# Side-chain edits in a minibinder against a plant stress-inducible protein

The target, a stress-inducible protein from Pentapetalae, or possibly one domain of it: MADEAKAKGNASFTAGNYTDTIHHFTEKISLAPDDHVLYSNRSAAQASVRKFAEAFSDAEKAVELKPDWPKGYYRVGTAHMWLRRYDDAVSACKNGLEIVPNNEALKSGLFCLSGLVMMPLKV

The starting binder, 68 residues long: SLNLFGLELSPDAEELFFELVRIFYRRYREAVEEARRQGEGEEEVRRLLRVLIQRVISLYKFFAQSIQ

Co-folded model of the target and the binder:
Amino acid sequence: MADEAKAKGNASFTAGNYTDTIHHFTEKISLAPDDHVLYSNRSAAQASVRKFAEAFSDAEKAVELKPDWPKGYYRVGTAHMWLRRYDDAVSACKNGLEIVPNNEALKSGLFCLSGLVMMPLKV
Amino acid sequence: SLNLFGLELSPDAEELFFELVRIFYRRYREAVEEARRQGEGEEEVRRLLRVLIQRVISLYKFFAQSIQ
Repeated sequence: MADEAKAKGNASFTAGNYTDTIHHFTEKISLAPDDHVLYSNRSAAQASVRKFAEAFSDAEKAVELKPDWPKGYYRVGTAHMWLRRYDDAVSACKNGLEIVPNNEALKSGLFCLSGLVMMPLKV
Repeated sequence: SLNLFGLELSPDAEELFFELVRIFYRRYREAVEEARRQGEGEEEVRRLLRVLIQRVISLYKFFAQSIQ
């Protein structure tokens, strides 16, 4: 059920049909409301159509459902960047790195964001 | 829309990406000026350029959201 709807949503996202992707993941979520991956995927599709507040809400839900999943923090971080909340984006990346210290995506996010918020890099 | 290595940015993401690249470039220039005031050589300037390039690449990856 949820796996079949998830596959359809992924195909729509790859084809660039983000509105259909949002609908498919919304259907999947109604069938499996605790699957953190579905919220993460809907967040990405919503950001692609400029629904940044909705993308942020779904990203936060993914972290709530799976707090040890680094991609959730990546989604929260990207949603904050779209909302021009760069300090909050840094915090999201740092929070994820406390869980998985060597995650390359979060390290990359923290590195690029340090250039925006003038973080001291030298001790 | 900008598409690097199969990673595509929407037009709005592309606009924000380039605005942030301009900010990174300005900070790079400020860092080069500070390094020169402190008597640093060309090796430090090259390091600062590598940091700029790495930040631009990381920023692009951070904005490029694809399900592959």

The site was a largely helical, nonpolar surface with two charged anchors. From the binder's first helix, D12 and E19 formed salt bridges with target R50 and R84, while L16, L20, I23 and F24 covered a patch including target W82, Y86 and L116. The second helix lay against target Y74, T78, M81, F111 and C112.

All structures and outcomes here were computed, and none was measured. Each design was made from the best so far, the incumbent, and compared with it.

## Design 1: L20→F/F62→V/S66→R

Binder L20 touched target Y86 and L116, F62 rested against Y74, T78, M81 and G109, and S66 had no steady partner. Predicted binding was essentially unchanged. The pose differed, however, with F20 near target M81 and G109 and V62 against S108, F111 and C112, so one ring may have partly replaced the other.

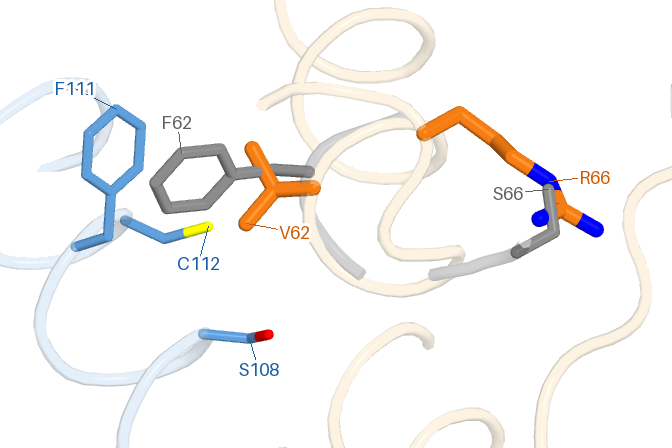
F62→V and S66→R near target S108, F111 and C112 (blue), with old side chains gray, new ones orange and the old binder overlaid on the new pose. Only one of the repeated predictions is pictured each time, with dashes for its possible hydrogen bonds; the text follows the consensus of the predictions, so the two can differ.

## Design 2: S58→N

S58, on the binder's second helix, grazed target S108, F111 and C112. With asparagine there, predicted affinity held level. N58 hydrogen-bonded to target S108 and leaned on F111, perhaps only repaying the cost of removing water from its amide.

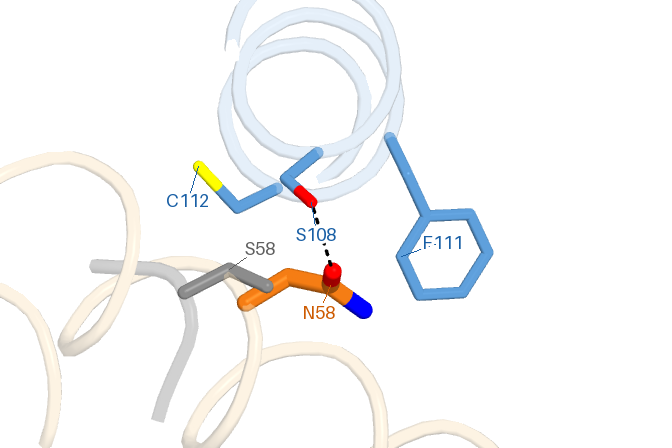
S58→N beside target S108, F111 and C112.

## Design 3: R27→K

Binder R27 hydrogen-bonded to the target backbone at G115 and L116 and touched M118. The predicted effect of lysine was neutral. K27 bonded to the backbone of target M119 instead, suggesting that this stretch offered alternative acceptors.

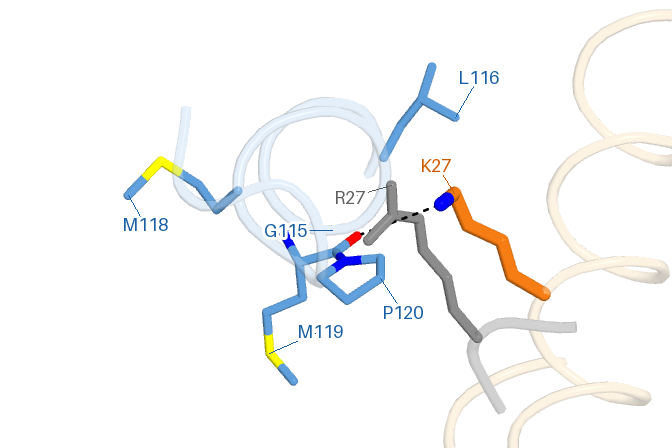
R27→K with target G115, L116, M118 and M119.

## Design 4: S66→I

Isoleucine replaced binder S66, which lacked a steady contact late in the second helix. The design matched the incumbent in silico. I66 reached target T78, apparently too small a gain to matter.

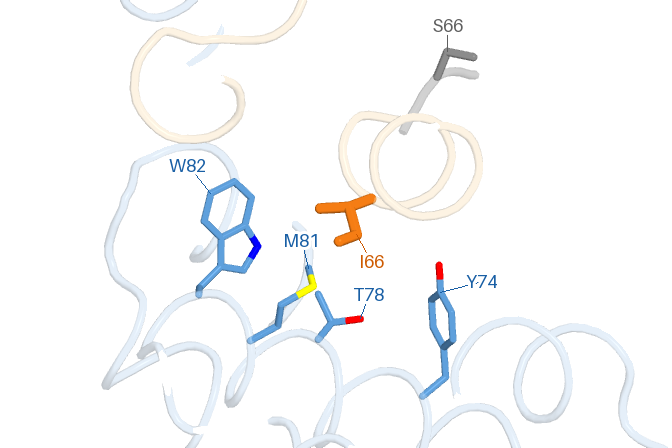
S66→I near target Y74, T78, M81 and W82, with the old binder overlaid on the new pose.

## Design 5: L59→M

Binder L59 sat against target C112. Methionine left predicted binding about the same. It kept that contact, as might be expected of a similarly sized nonpolar side chain.

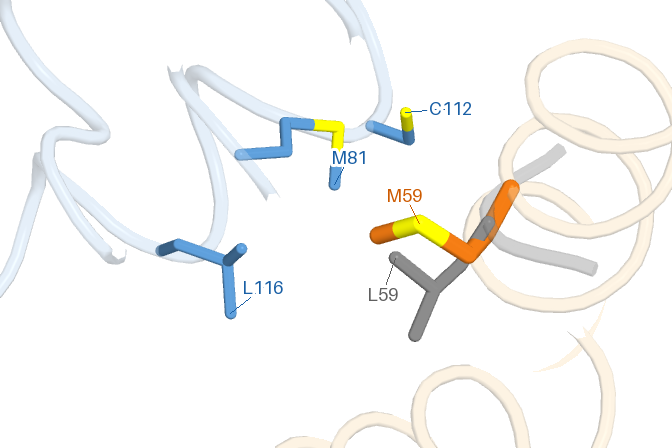
L59→M among target M81, C112 and L116.

## Design 6: V51→E

This edit put a charge at binder V51, which had no lasting target contact. Predicted affinity scarcely moved. E51 found no partner either and probably remained in solvent.

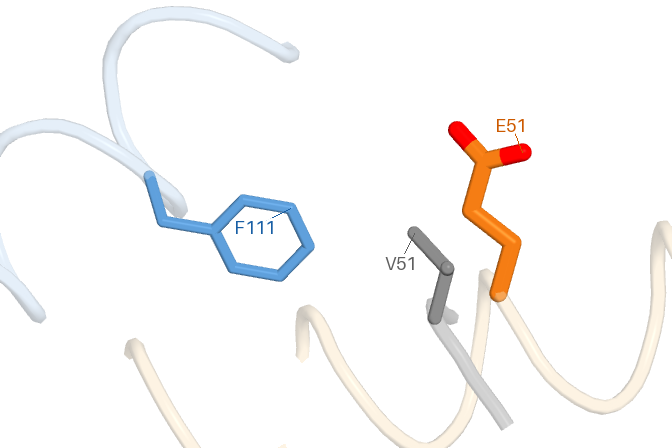
V51→E near target F111.

## Design 7: I67→Q

I67, at the end of the binder's second helix, made no steady contact with the target. Predicted affinity rose with glutamine, and this design replaced the start as incumbent. Q67 only brushed target R75, while binder D12 and L20 gained contacts with target W82 and M81, respectively. A polar residue may have suited this helix end and let the binder settle more closely.

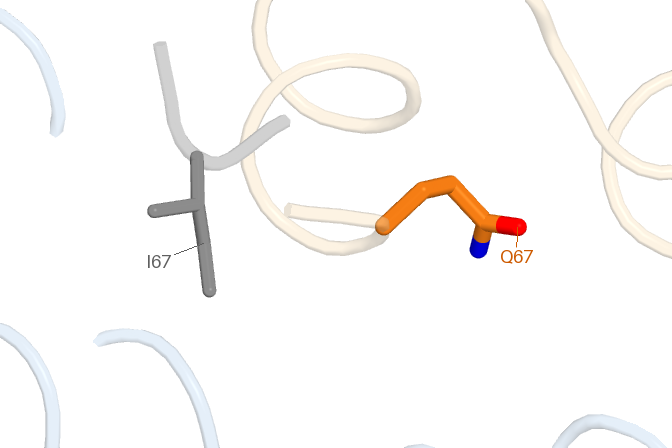
I67→Q, with the old binder overlaid on the new pose and no target residue near enough to draw.

## Design 8: R37→M

Binder R37, on the first helix, had no regular target partner. Methionine made no appreciable difference to predicted binding. It too stayed out of contact, the likely reason for the tolerance.

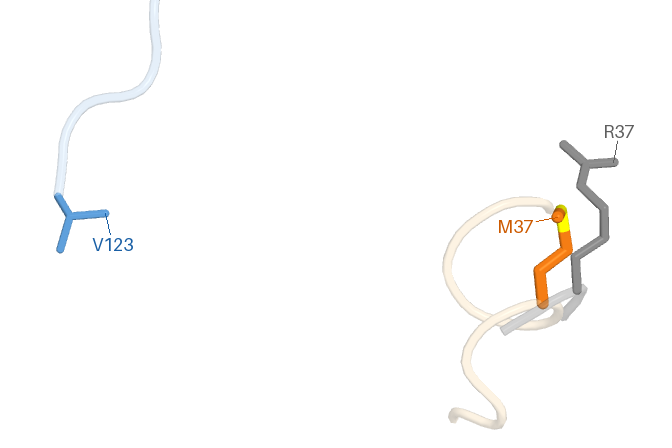
R37→M with target V123.

## Design 9: S58→N

Asparagine again replaced binder S58, which skimmed target S108, F111 and C112, now with Q67 present. Predicted binding was unchanged. N58 bonded to target S108 and met C112, but binder L20 lost target M81 and binder F62 lost C112, possibly cancelling any gain.

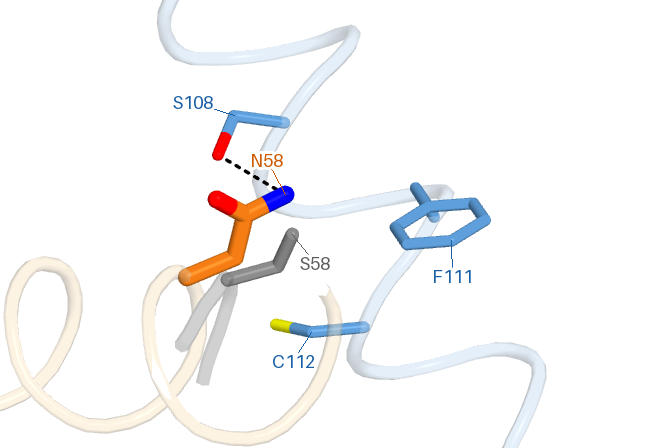
S58→N alongside target S108, F111 and C112.

## Design 10: V51→I/S58→A/F62→W

On the binder's second helix, V51 had no steady partner, S58 lightly touched target S108, F111 and C112, and F62 lay among target Y74, T78, M81, G109, C112 and L113. Predicted affinity rose sharply, and all three edits were carried forward.

W62 kept the backbone hydrogen bond to target Y74, reached G77 and C93, and hydrogen-bonded to T78. A58 settled on target C112, while I51 grazed F111. Tryptophan's larger ring and NH donor offered a plausible explanation, as did alanine's preference for helices, but no edit was tested alone.

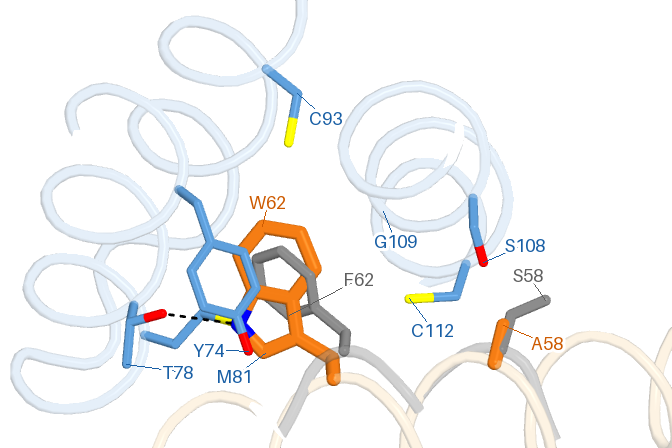
F62→W and S58→A with target Y74, T78, M81, C93 and C112.

## Design 11: F63→Y

Tyrosine added a hydroxyl to binder F63, which rested on target M81. The design underperformed in silico. Y63 still met M81, so the contacts did not explain the loss, though a hydroxyl may have been costly in nonpolar surroundings.

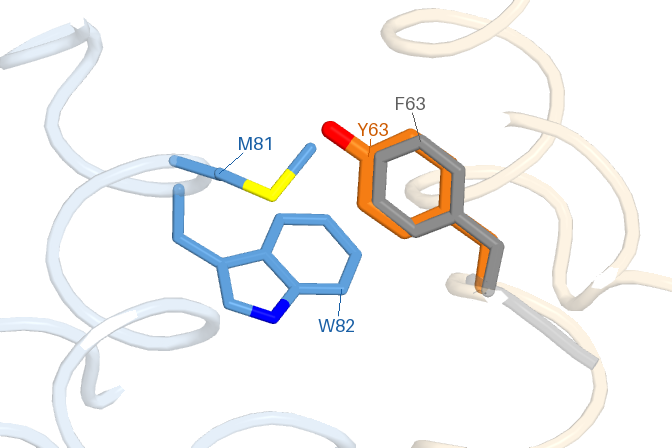
F63→Y beside target M81 and W82.

## Design 12: E19→Y

Binder E19 formed a salt bridge with target R84. Tyrosine was predicted to diminish binding. Y19 made only glancing contact with target R84, Y86 and K122, probably a poor exchange for the charge pair.

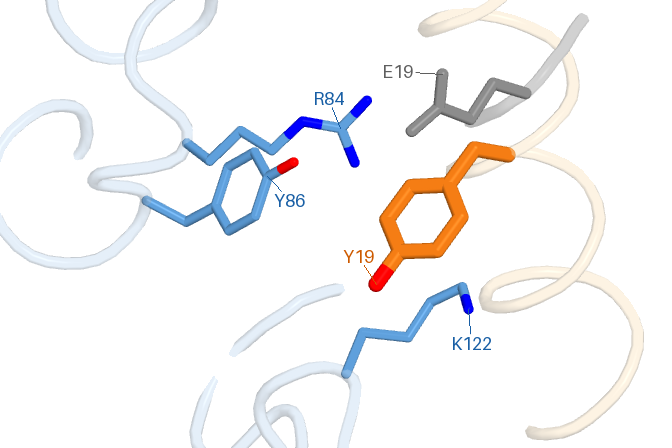
E19→Y near target R84, Y86 and K122.

## Design 13: E19→D/I51→P/S66→T

In the incumbent, E19 paired with target R84, I51 brushed F111, and S66 now made backbone hydrogen bonds to Y74 and R75. The predicted effect of the three edits was strongly negative. D19 kept the salt bridge, P51 still grazed target F111, and T66 touched Y74 and T78 without those hydrogen bonds. Proline, which disrupts helices, was a likely cause, but its share could not be separated from the others.

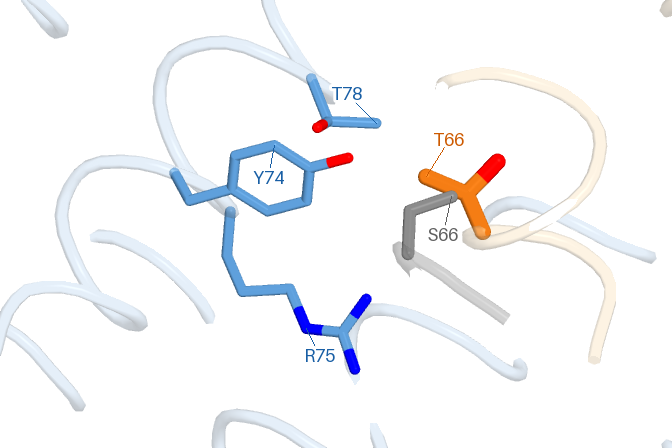
S66→T with target Y74, R75 and T78.

## Design 14: A13→I

A13, on the binder's first helix, lay against target W82. Predicted affinity fell steeply with isoleucine. I13 met the same ring, which suggested that a branched side chain crowded a space suited to a methyl group.

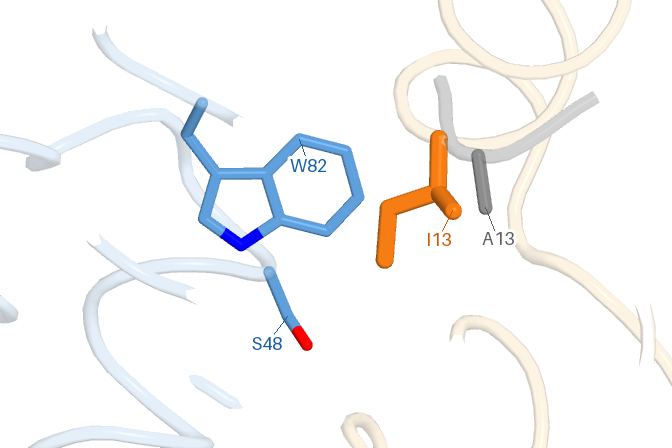
A13→I beside target S48 and W82.

## Design 15: L59→R

Arginine replaced binder L59, the neighbour of target C112. Predicted binding was greatly reduced. The complex could not be modelled reliably, leaving the new contacts unknown. Since methionine had been tolerated, burial of a charge was the probable difficulty.

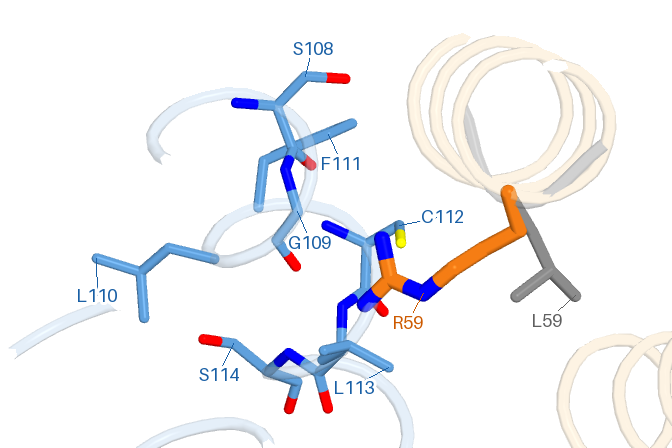
L59→R overlaid on the incumbent's pose, beside target S108 through S114.

## Design 16: E15→D/R55→N/Q68→N

Binder E15 and Q68 grazed target R50 and R75, respectively, while R55 lay across F111, C112 and G115 and bonded to the F111 backbone. The design tied with the incumbent in silico and was not retained.

D15 had no steady partner, N55 touched target F111 and C112 without the hydrogen bond, and N68 made a backbone hydrogen bond to R75. Gains, including a salt bridge from binder E40 to target K122, may have offset packing lost by binder Q54, L59 and W62.

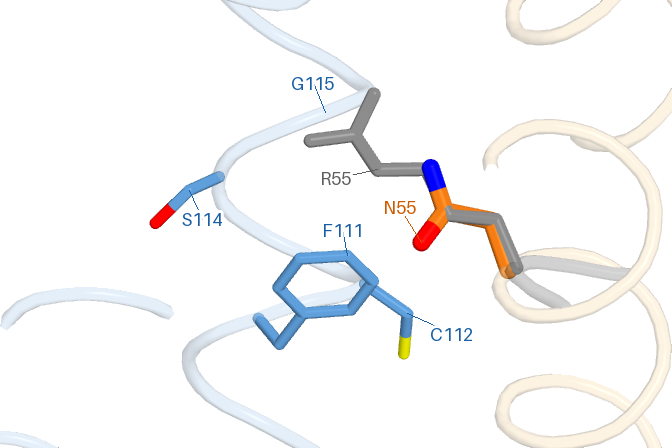
R55→N with target F111, C112, S114 and G115.

## Design 17: A58→L

Binder A58 touched only target C112. Leucine improved predicted binding, and the design became the incumbent. L58 spanned target S108, F111 and C112, and binder R27 gained a hydrogen bond to the target backbone at V117. Leucine probably buried more nonpolar surface without the desolvation cost of the similarly sized asparagine.

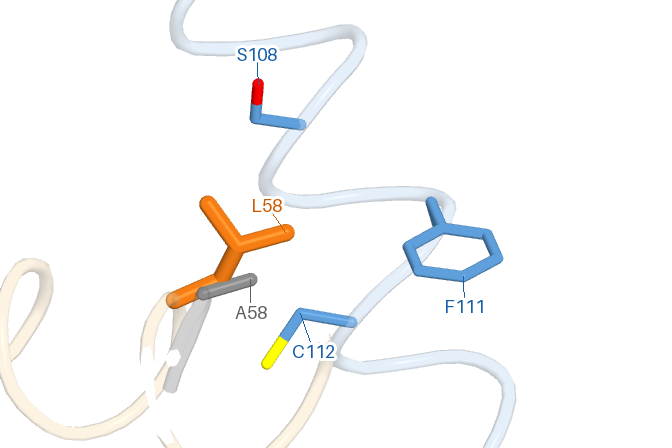
A58→L beside target S108, F111 and C112.

## Design 18: F24→L

Binder F24 covered target C112, G115 and L116. Predicted affinity stayed about level with leucine, so the incumbent stood. L24 lost target C112, but binder L20 and I23 picked up target M81 and Y86, respectively, perhaps in compensation.

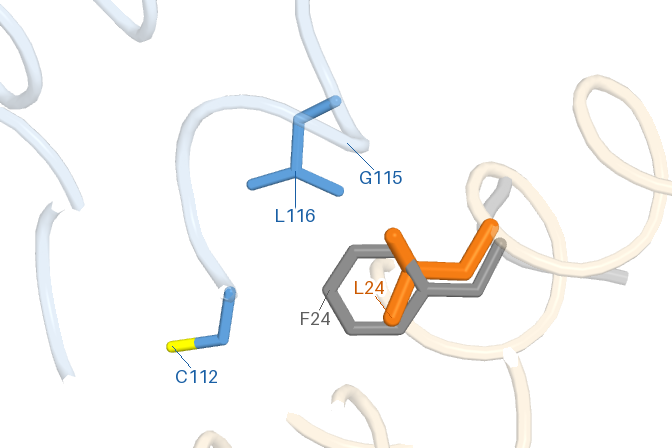
F24→L with target C112, G115 and L116.

## Design 19: R55→L

Leucine replaced binder R55, which bonded to the backbone of target F111 and lay over F111, C112 and G115. Predicted affinity fell. L55 kept that packing and added target P120, but the hydrogen bond disappeared and binder I51 lost target F111. Asparagine had also lacked the bond without a net penalty, so either polarity mattered here or its companion edits had masked a loss.

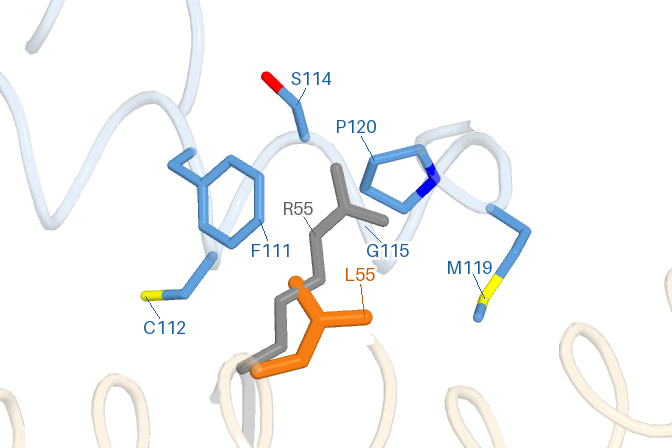
R55→L among target F111, C112, G115 and P120.

## The combined edits: V51→I/S58→L/F62→W/I67→Q

Design 17 was the best overall. It far outperformed the start in silico, and its interface was modelled with confidence.

Its sequence: SLNLFGLELSPDAEELFFELVRIFYRRYREAVEEARRQGEGEEEVRRLLRILIQRVILLYKWFAQSQQ

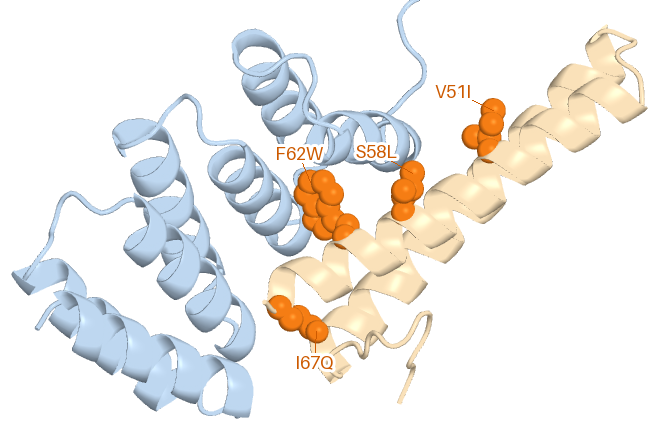
The whole final complex, with the target pale blue, the binder pale orange and side chains that differ from the start as orange spheres.

## What this target wants from a binder

The predictions favored a second helix with a large nonpolar face: leucine at binder position 58 over target S108, F111 and C112, leucine or methionine at 59, and phenylalanine at 63 against target M81 and W82. Tryptophan at 62, reaching target C93 and bonding to T78, was favored as part of a group of edits. Around this face, the preferred residues were polar, with arginine at 55 and glutamine at 67.

On the first helix, the predictions favored a small residue at 13 against target W82 and an acidic one at 19 opposite target R84. Binder D12 paired with target R50, and L16, L20, I23 and F24 supplied nonpolar packing, with leucine tolerated at 24 and lysine at 27.

The changes to avoid, by the same predictions, were above all branched bulk at binder position 13 and arginine at 59, followed by tyrosine at 19 or 63 and leucine at 55. Proline within the second helix was also suspect, although it was never tested alone.